Designing a minibinder against an AraC-type DNA-binding protein

How can a small protein cover a surface that mixes oily side chains with acidic, basic and polar ones? Burying the oily groups is generally rewarding, but the others lose water and need new partners. That is the problem posed by this largely helical site on an AraC-type DNA-binding protein from Balneolaceae.

Target sequence: MSAESLHISESVERLNANLRQVAQVVEWADLMGYQNPKKFSRRFLRHYAVRPCRMLVSVRLQSIYKLLKAGQYSNFEIARRHSLPDEKALNKFVNYHLGCCPSKLEAMNEDRFEEKMEKFGSKIR

Starting binder: MSIEEEIRRQRERAERAIKRASKSDSVVVRAFAWVFRRAVKAIVEYEKEGTITSEQARELYETLAKTAEQGEARALEEGAIKFKALLRKAAQ

Modelled complex:
């Protein structure tokens, strides 16, 4: 048997375990053994009813928020753990998707963060 | 209990479970809670549009609630599959 793609049900856990290397859907598809990223995206959408690009950003934002709240890493290290080259890139990523900087995100309690994530989920039609 | 009261009860149950899951120590659980939040919004819209009946909405909320209460990534994933199947059947 040739190397085969992993089952789509493993995709979100696999992504979370590989955030240092995976920042885009094509990289996620490759991680899961799909030679064709369009096939990965179609299977993901069929399976979860959410586009993989949306889930990817959700996982990355959730991970970034948890690490900011934990306070164990600098913003540079958090960026590196999420396939972002430096703190400037982290700032750009968080601001683009949530409309705030990492310092403000770190200060948010869980309820405020959940509200930001809900707005993120509703902005793309 | 009226159907309207039962729908509200199951929706509130689902929202409470989703809110708890959204605060999980697990990023994966949080991400699926985010998906379930989107599902609740879809149920509200579909019932308002008449795409699904009130009883179908109640069943969908109950499914989301039971799944989210387990608070585990595998359970949430399996519940998302079941939810999608129920929604597809309801749209027929």
């Amino acid at each position: 048997m040739s190397a085969e793609s992993l089952h789509i049900s493993e995709s979100v856990e696999r992504l979370n375990a590989n955030l240092r290397q995976v920042a885009q859907v094509v990289e996620w598809a490759d991680l899961m053994g799909y030679q064709n990223p369009k096939k990965f995206s179609r299977r993901f959408l069929r399976h979860y009813a959410v586009r993989p690009c949306r889930m990817l950003v959700s996982v990355r934002l959730q991970s970034i928020y948890k690490l900011l709240k934990a306070g164990q890493y600098s913003n540079f290290e958090i960026a590196r753990r999420h396939s972002l080259p430096d703190e400037k890139a982290l700032n750009k990523f968080v601001n683009y998707h949530l409309g705030c900087c990492p310092s403000k995100l770190e200060a948010m309690n869980e309820d405020r963060f959940e509200e930001k994530m809900e707005k993120f989920g509703s902005k793309i039609r | 209990m009226s159907i309207e009261e039962e729908i509200r009860r199951q929706r509130e149950r689902a929202e409470r479970a989703i809110k708890r899951a959204s605060k999980s120590d697990s990023v994966v659980v949080r991400a699926f809670a985010w998906v379930f939040r989107r599902a609740v919004k879809a149920i509200v819209e579909y019932e308002k549009e008449g795409t699904i009946t009130s009883e179908q909405a109640r069943e969908l909320y109950e499914t989301l609630a039971k799944t989210a209460e387990q608070g585990e990534a595998r359970a949430l994933e399996e519940g998302a599959i079941k939810f999608k199947a129920l929604l597809r059947k309801a749209a027929q």

All structures and binding changes here are computed, not measured in a laboratory. Each candidate is made from and compared with the reference, the best design so far. Mutated residues belong to the binder, and the partners they touch belong to the target.

What happens with phenylalanine in place of Lys84, a helix 4 residue that touches target Arg46 and Ala49 and hydrogen-bonds to the Arg46 backbone?

Prediction: The mutation is neutral in the calculation and is not kept. The ring lies against target His47, Tyr48 and Ala49, perhaps just repaying the lost hydrogen bond.

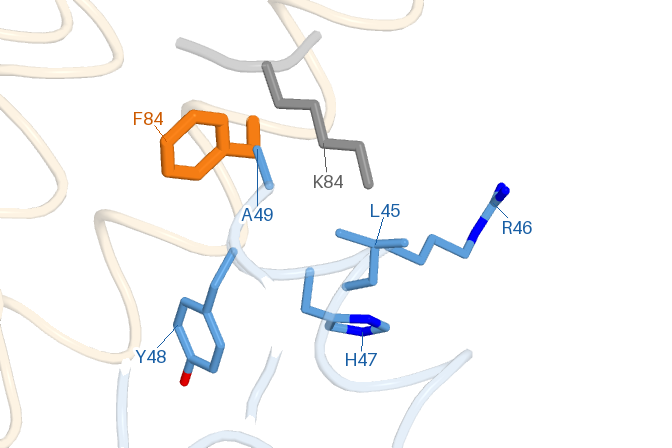
Phenylalanine (new, orange) in place of Lys84 (old, gray), beside target residues Leu45 to Ala49 (blue). Throughout, dashed lines are the polar contacts of just the one model drawn; the text goes by what most predictions agree on, which may be fewer bonds.

What if that phenylalanine comes with arginine in place of Lys23, which reaches from helix 1 to touch target Glu110 and pair with Asp111?

Prediction: The modelled interaction gets stronger, and both mutations enter the reference. Arg23 forms salt bridges with target Glu110, Asp111 and Glu114, while Phe84 meets Tyr48 and Ala49. Since phenylalanine alone is neutral, arginine probably makes the difference here, its broad charged tip spanning several acids.

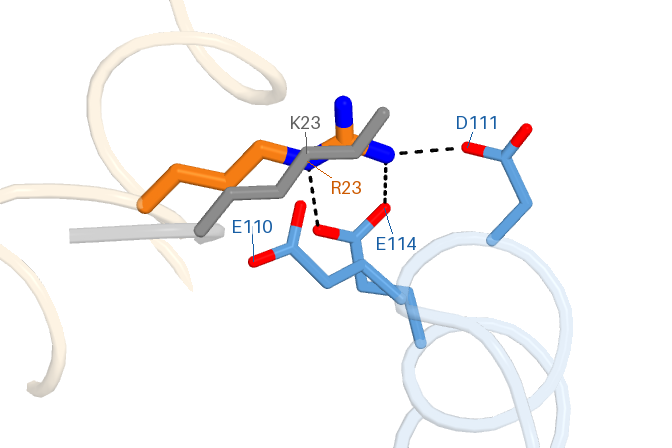
Arginine in place of Lys23, with target Glu110, Asp111 and Glu114.

How about glycine in place of Arg30, on helix 2 near the like-charged target Lys66, plus arginine in place of Phe84, which rests on Tyr48 and Ala49?

Prediction: This pair is predicted to weaken binding. Both new residues form hydrogen bonds, Gly30 to target Gln62 and Arg84 to the Arg46 backbone, but position 84 leaves Tyr48. That loss or glycine's tendency to loosen helices could be responsible.

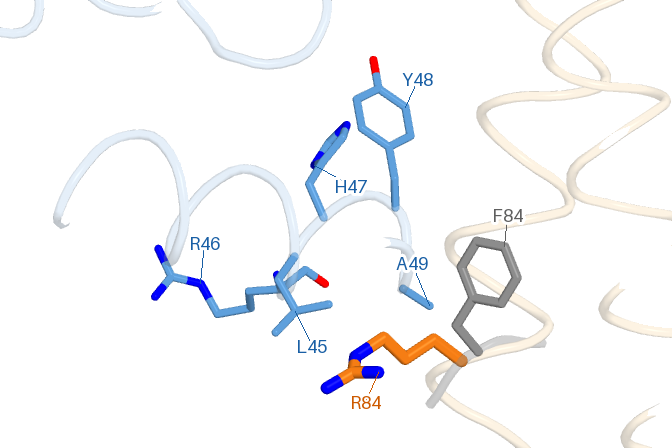
Arginine in place of Phe84, with target Arg46, Tyr48 and Ala49.

Binder Ala31, on helix 2, sits against target Val12 and Met55. What does glutamate do in its place?

Prediction: A far weaker binder is expected, and the calculation cannot place it reliably. A longer, charged side chain probably fits poorly in this snug, oily spot.

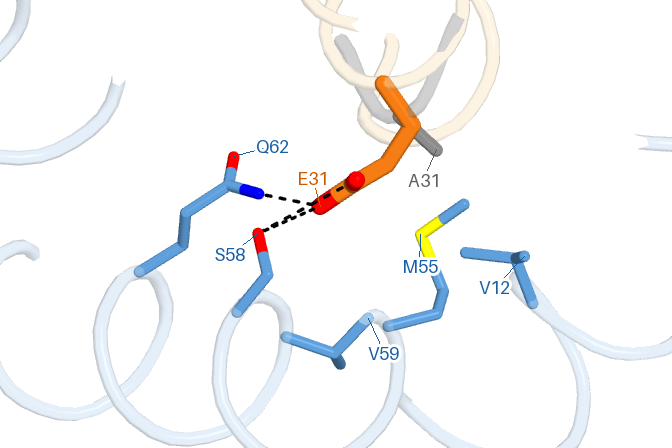
Glutamate in place of Ala31, with target Val12, Met55 and Val59.

What follows from alanine in place of Ser22, whose hydroxyl on helix 1 can hydrogen-bond to target Glu114?

Prediction: Modelled binding is about the same, and the reference stands. Alanine only grazes Glu114, so the hydrogen bond seems dispensable.

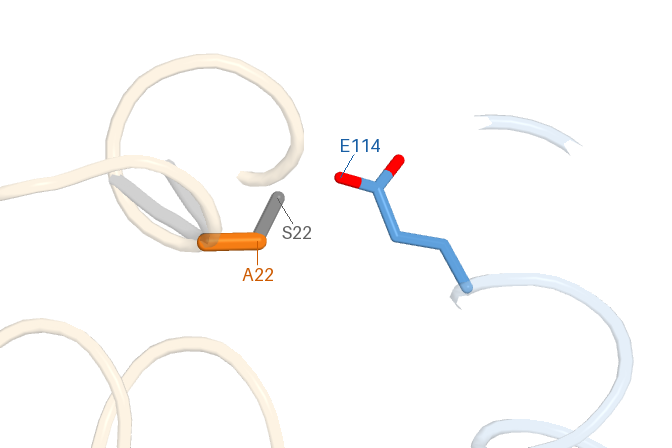
Alanine in place of Ser22, with target Glu114.

And tryptophan in place of Glu45, a helix 2 residue with no lasting target contact?

Prediction: This is predicted to be neutral. Tryptophan finds no steady partner either, presumably because the position lies outside the interface.

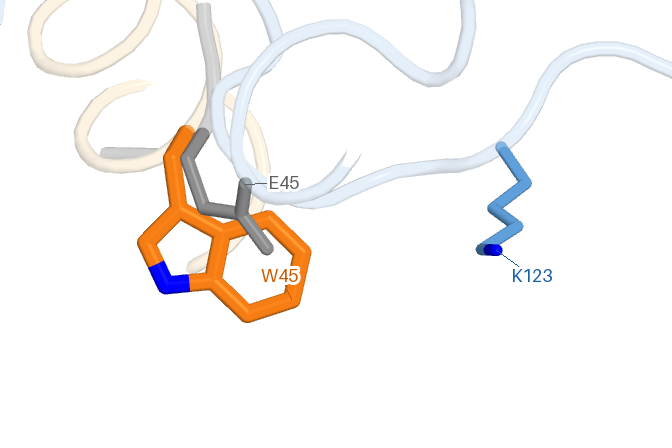
Tryptophan in place of Glu45, with target Lys123.

On helix 2, binder Phe32 leans on target Tyr48. How does valine fare in its place?

Prediction: The calculation disfavors it. Valine scarcely reaches Tyr48, and binder Phe84 loses that contact too, suggesting that the larger ring supports a cluster of aromatic side chains.

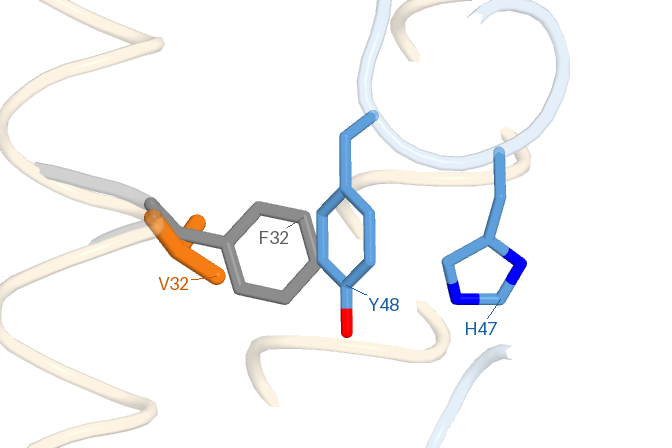
Valine in place of Phe32, with target His47 and Tyr48.

What about glutamate in place of Arg23, the partner of target Glu110, Asp111 and Glu114?

Prediction: The modelled interaction gets weaker. This position's salt bridges vanish, and the new negative charge sits near Asp111, which likely repels it.

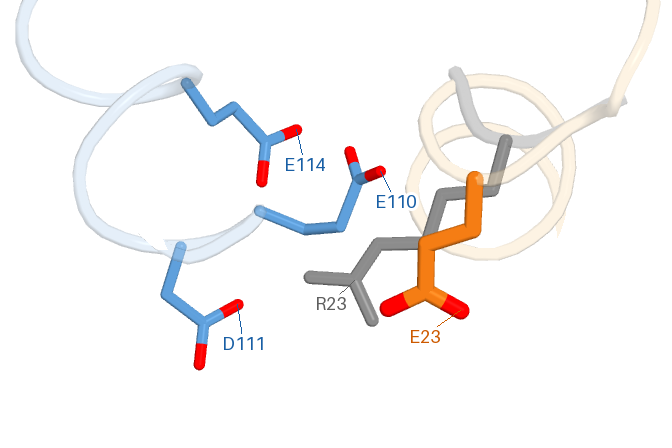
Glutamate in place of Arg23, with target Glu110, Asp111 and Glu114.

Binder Ser22 hydrogen-bonds to target Glu114, and Arg23 pairs with the surrounding acidic patch. What if asparagine takes the place of each?

Prediction: Binding is predicted to weaken greatly. Asn22 keeps the hydrogen bond, but Asn23 merely brushes Glu110. Lost positive charge is a plausible cause, though neither mutation is tested alone.

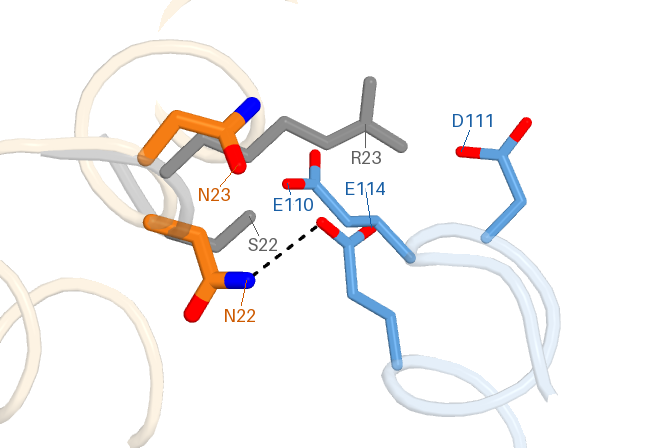
Asparagines in place of Ser22 and Arg23, with target Glu110, Asp111 and Glu114.

What comes of phenylalanine in place of Val27, which touches target Val12, Glu13 and Asn16 from helix 2, together with glutamine in place of the unpartnered Glu45?

Prediction: The pair is strongly disfavored by the calculation. Phe27 meets target Asn16, Val59 and Gln62, Gln45 stays free, and binder Ala31, Val35 and Glu77 each lose a contact. Since position 45 tolerates tryptophan, crowding by the ring is the likelier cause.

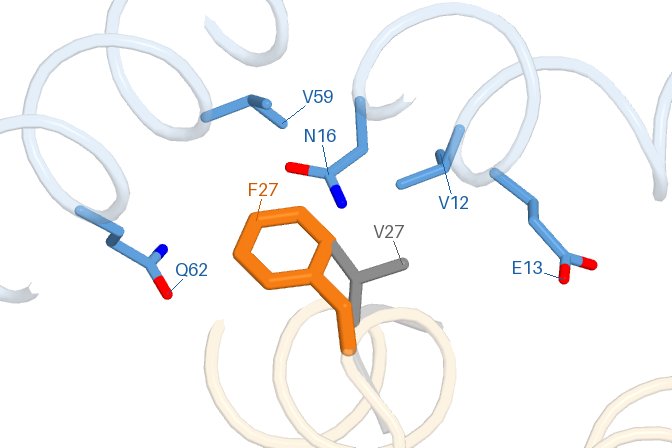
Phenylalanine in place of Val27, with target Val12, Asn16, Val59 and Gln62.

Binder Glu77, on helix 4, hydrogen-bonds to target His47. What does arginine do in its place?

Prediction: It is predicted to strengthen binding, and this candidate becomes the reference. Arg77 lies along target Ser9 and Glu10, forms a salt bridge with Glu13 and makes a backbone hydrogen bond with Tyr48. A long, positive side chain appears to suit this second acidic patch.

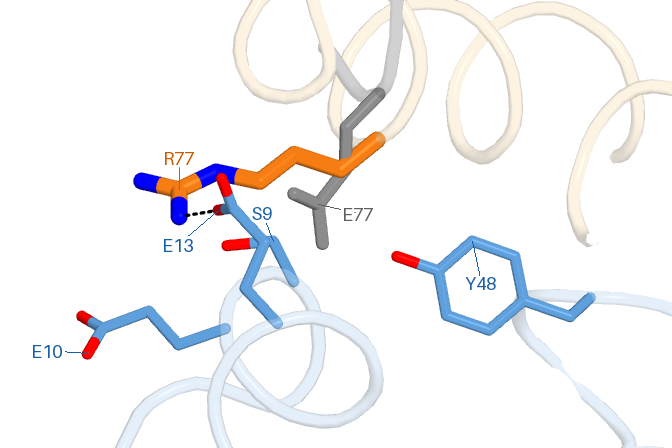
Arginine in place of Glu77, with the old binder laid onto the new pose beside target Ser9, Glu10, Glu13 and Tyr48.

Also on helix 4, what about glutamate in place of Arg74, which has no steady partner, and alanine in place of Arg88, which hydrogen-bonds to the target Arg46 backbone?

Prediction: This is expected to be a weaker binder. Ala88 loses hold of Arg46, while Glu74 comes just within reach of target Glu13. The lost bond, charge repulsion or both may contribute.

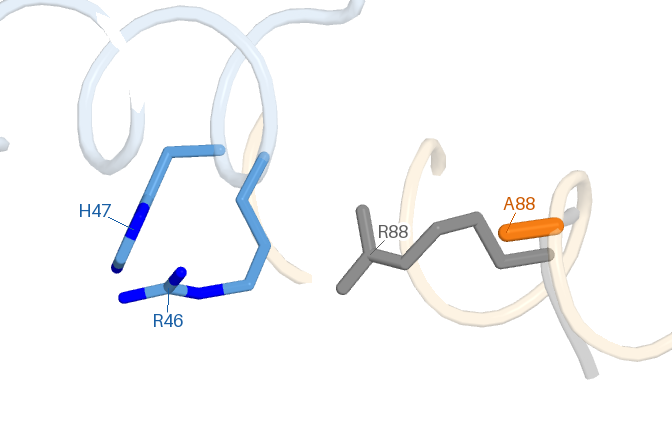
Alanine in place of Arg88, with target Arg46 and His47.

How does lysine in place of Arg23, now paired with target Asp111 and Glu114, combine with histidine in place of the unpartnered Arg74?

Prediction: Together they are predicted to be deleterious. Lysine keeps Asp111 but loses Glu114, histidine skims target Glu13, and binder Arg77 loses its hydrogen bond with Tyr48. Either mutation could contribute.

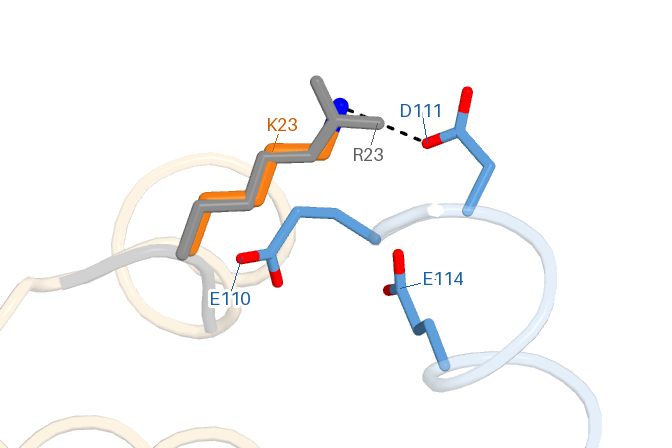
Lysine in place of Arg23, with target Glu110, Asp111 and Glu114.

What if lysine in place of Arg23 comes instead with lysine in place of Arg37, the helix 2 partner of target Glu118?

Prediction: The modelled interaction hardly changes, and the reference stays. Lys23 again lacks the bridge to Glu114, but Lys37 pairs with both Glu114 and Glu118. That may compensate, or lysine may simply suffice at position 23 in this setting.

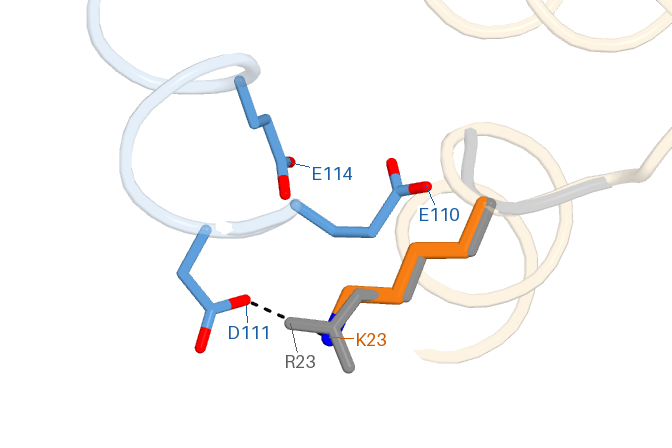
Lysine in place of Arg23, beside target Glu110, Asp111 and Glu114.

On helix 2, binder Val27 now touches target Asn16, Gln62 and Ser63, and binder Arg38 hydrogen-bonds to the Gly121 backbone. What happens with asparagine in place of both?

Prediction: Computed binding weakens. Asn27 hydrogen-bonds to Asn16 but leaves Gln62, and Asn38 hardly reaches Gly121. The new bond apparently cannot offset what the two positions give up.

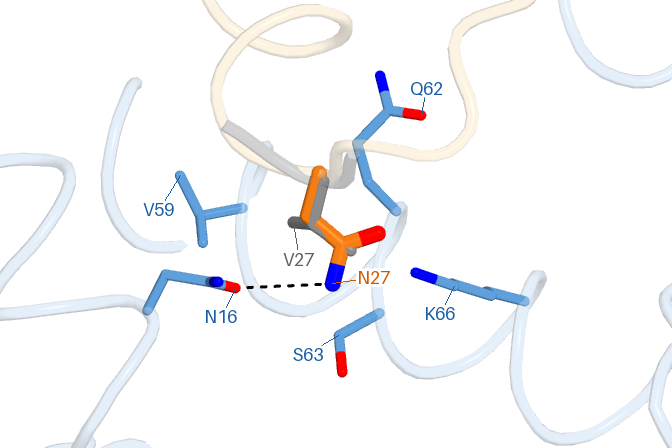
Asparagine in place of Val27, with target Asn16, Gln62 and Ser63.

What of aspartate in place of Glu59, a helix 3 residue without a steady target partner?

Prediction: The calculation shows no real preference. The shorter acid also makes no lasting contact, which probably explains the result.

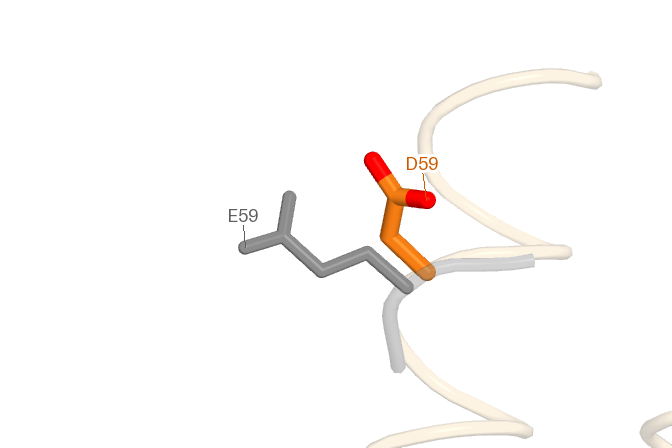
Aspartate in place of Glu59, with no target residue near enough to draw.

What results from leucine in place of Arg30, which touches target Gln62 and pairs with Glu110, plus tyrosine in place of Ala31, which rests on Met55?

Prediction: The modelled interaction gets much weaker, and the binder's placement is too uncertain to read contacts. As with glutamate, position 31 may lack room, although losing the Arg30 salt bridge could also matter.

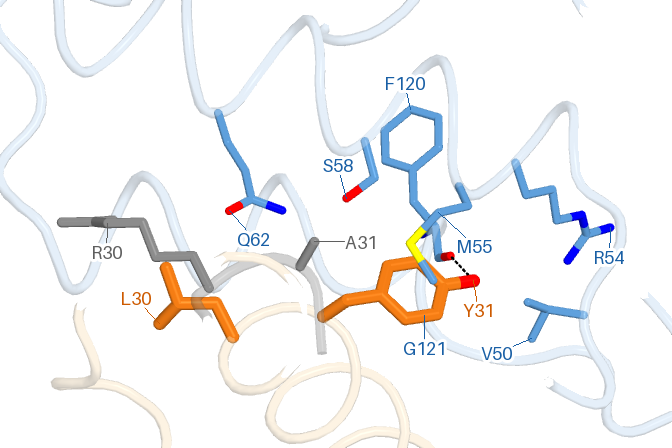
Leucine in place of Arg30 and tyrosine in place of Ala31, with target Met55, Ser58 and Gln62.

The best design overall carries arginine in place of Lys23, arginine in place of Glu77 and phenylalanine in place of Lys84. It is expected to be a far stronger binder than the start, and its interface is predicted with confidence.

Final binder: MSIEEEIRRQRERAERAIKRASRSDSVVVRAFAWVFRRAVKAIVEYEKEGTITSEQARELYETLAKTAEQGEARALREGAIKFFALLRKAAQ

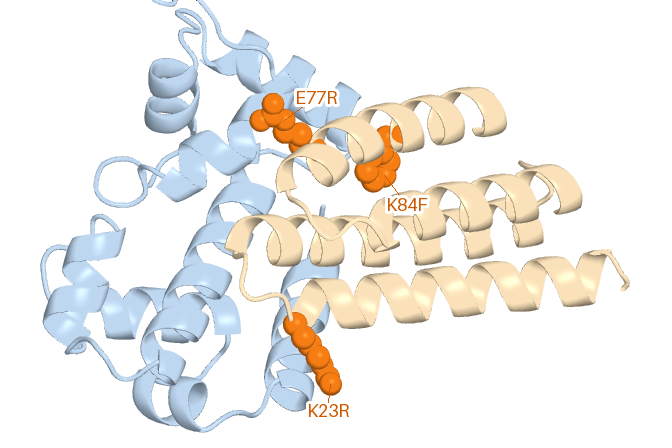
The whole final complex, with the target pale blue, the binder pale orange and the side chains that differ from the start as orange spheres.

The predictions favor a closely fitted, nonpolar center on binder helix 2: compact Val27, small Ala31 against target Met55, and aromatic Phe32 against target Tyr48. Binder Val28, Trp34 and Val35 also line this center, though no candidate tests them. Around it, the predictions favor long, positive side chains at binder positions 23 and 37, facing the target acids from Glu110 to Glu118, and at position 77, facing target Glu13. Binder Arg30, Arg38, Phe84 and Arg88 seem worth keeping, though their loss is only seen in paired mutations. The calculations argue against bulk at positions 27 and 31, a buried charge at 31, a small side chain at 32, and removing or reversing the positive charge at 23.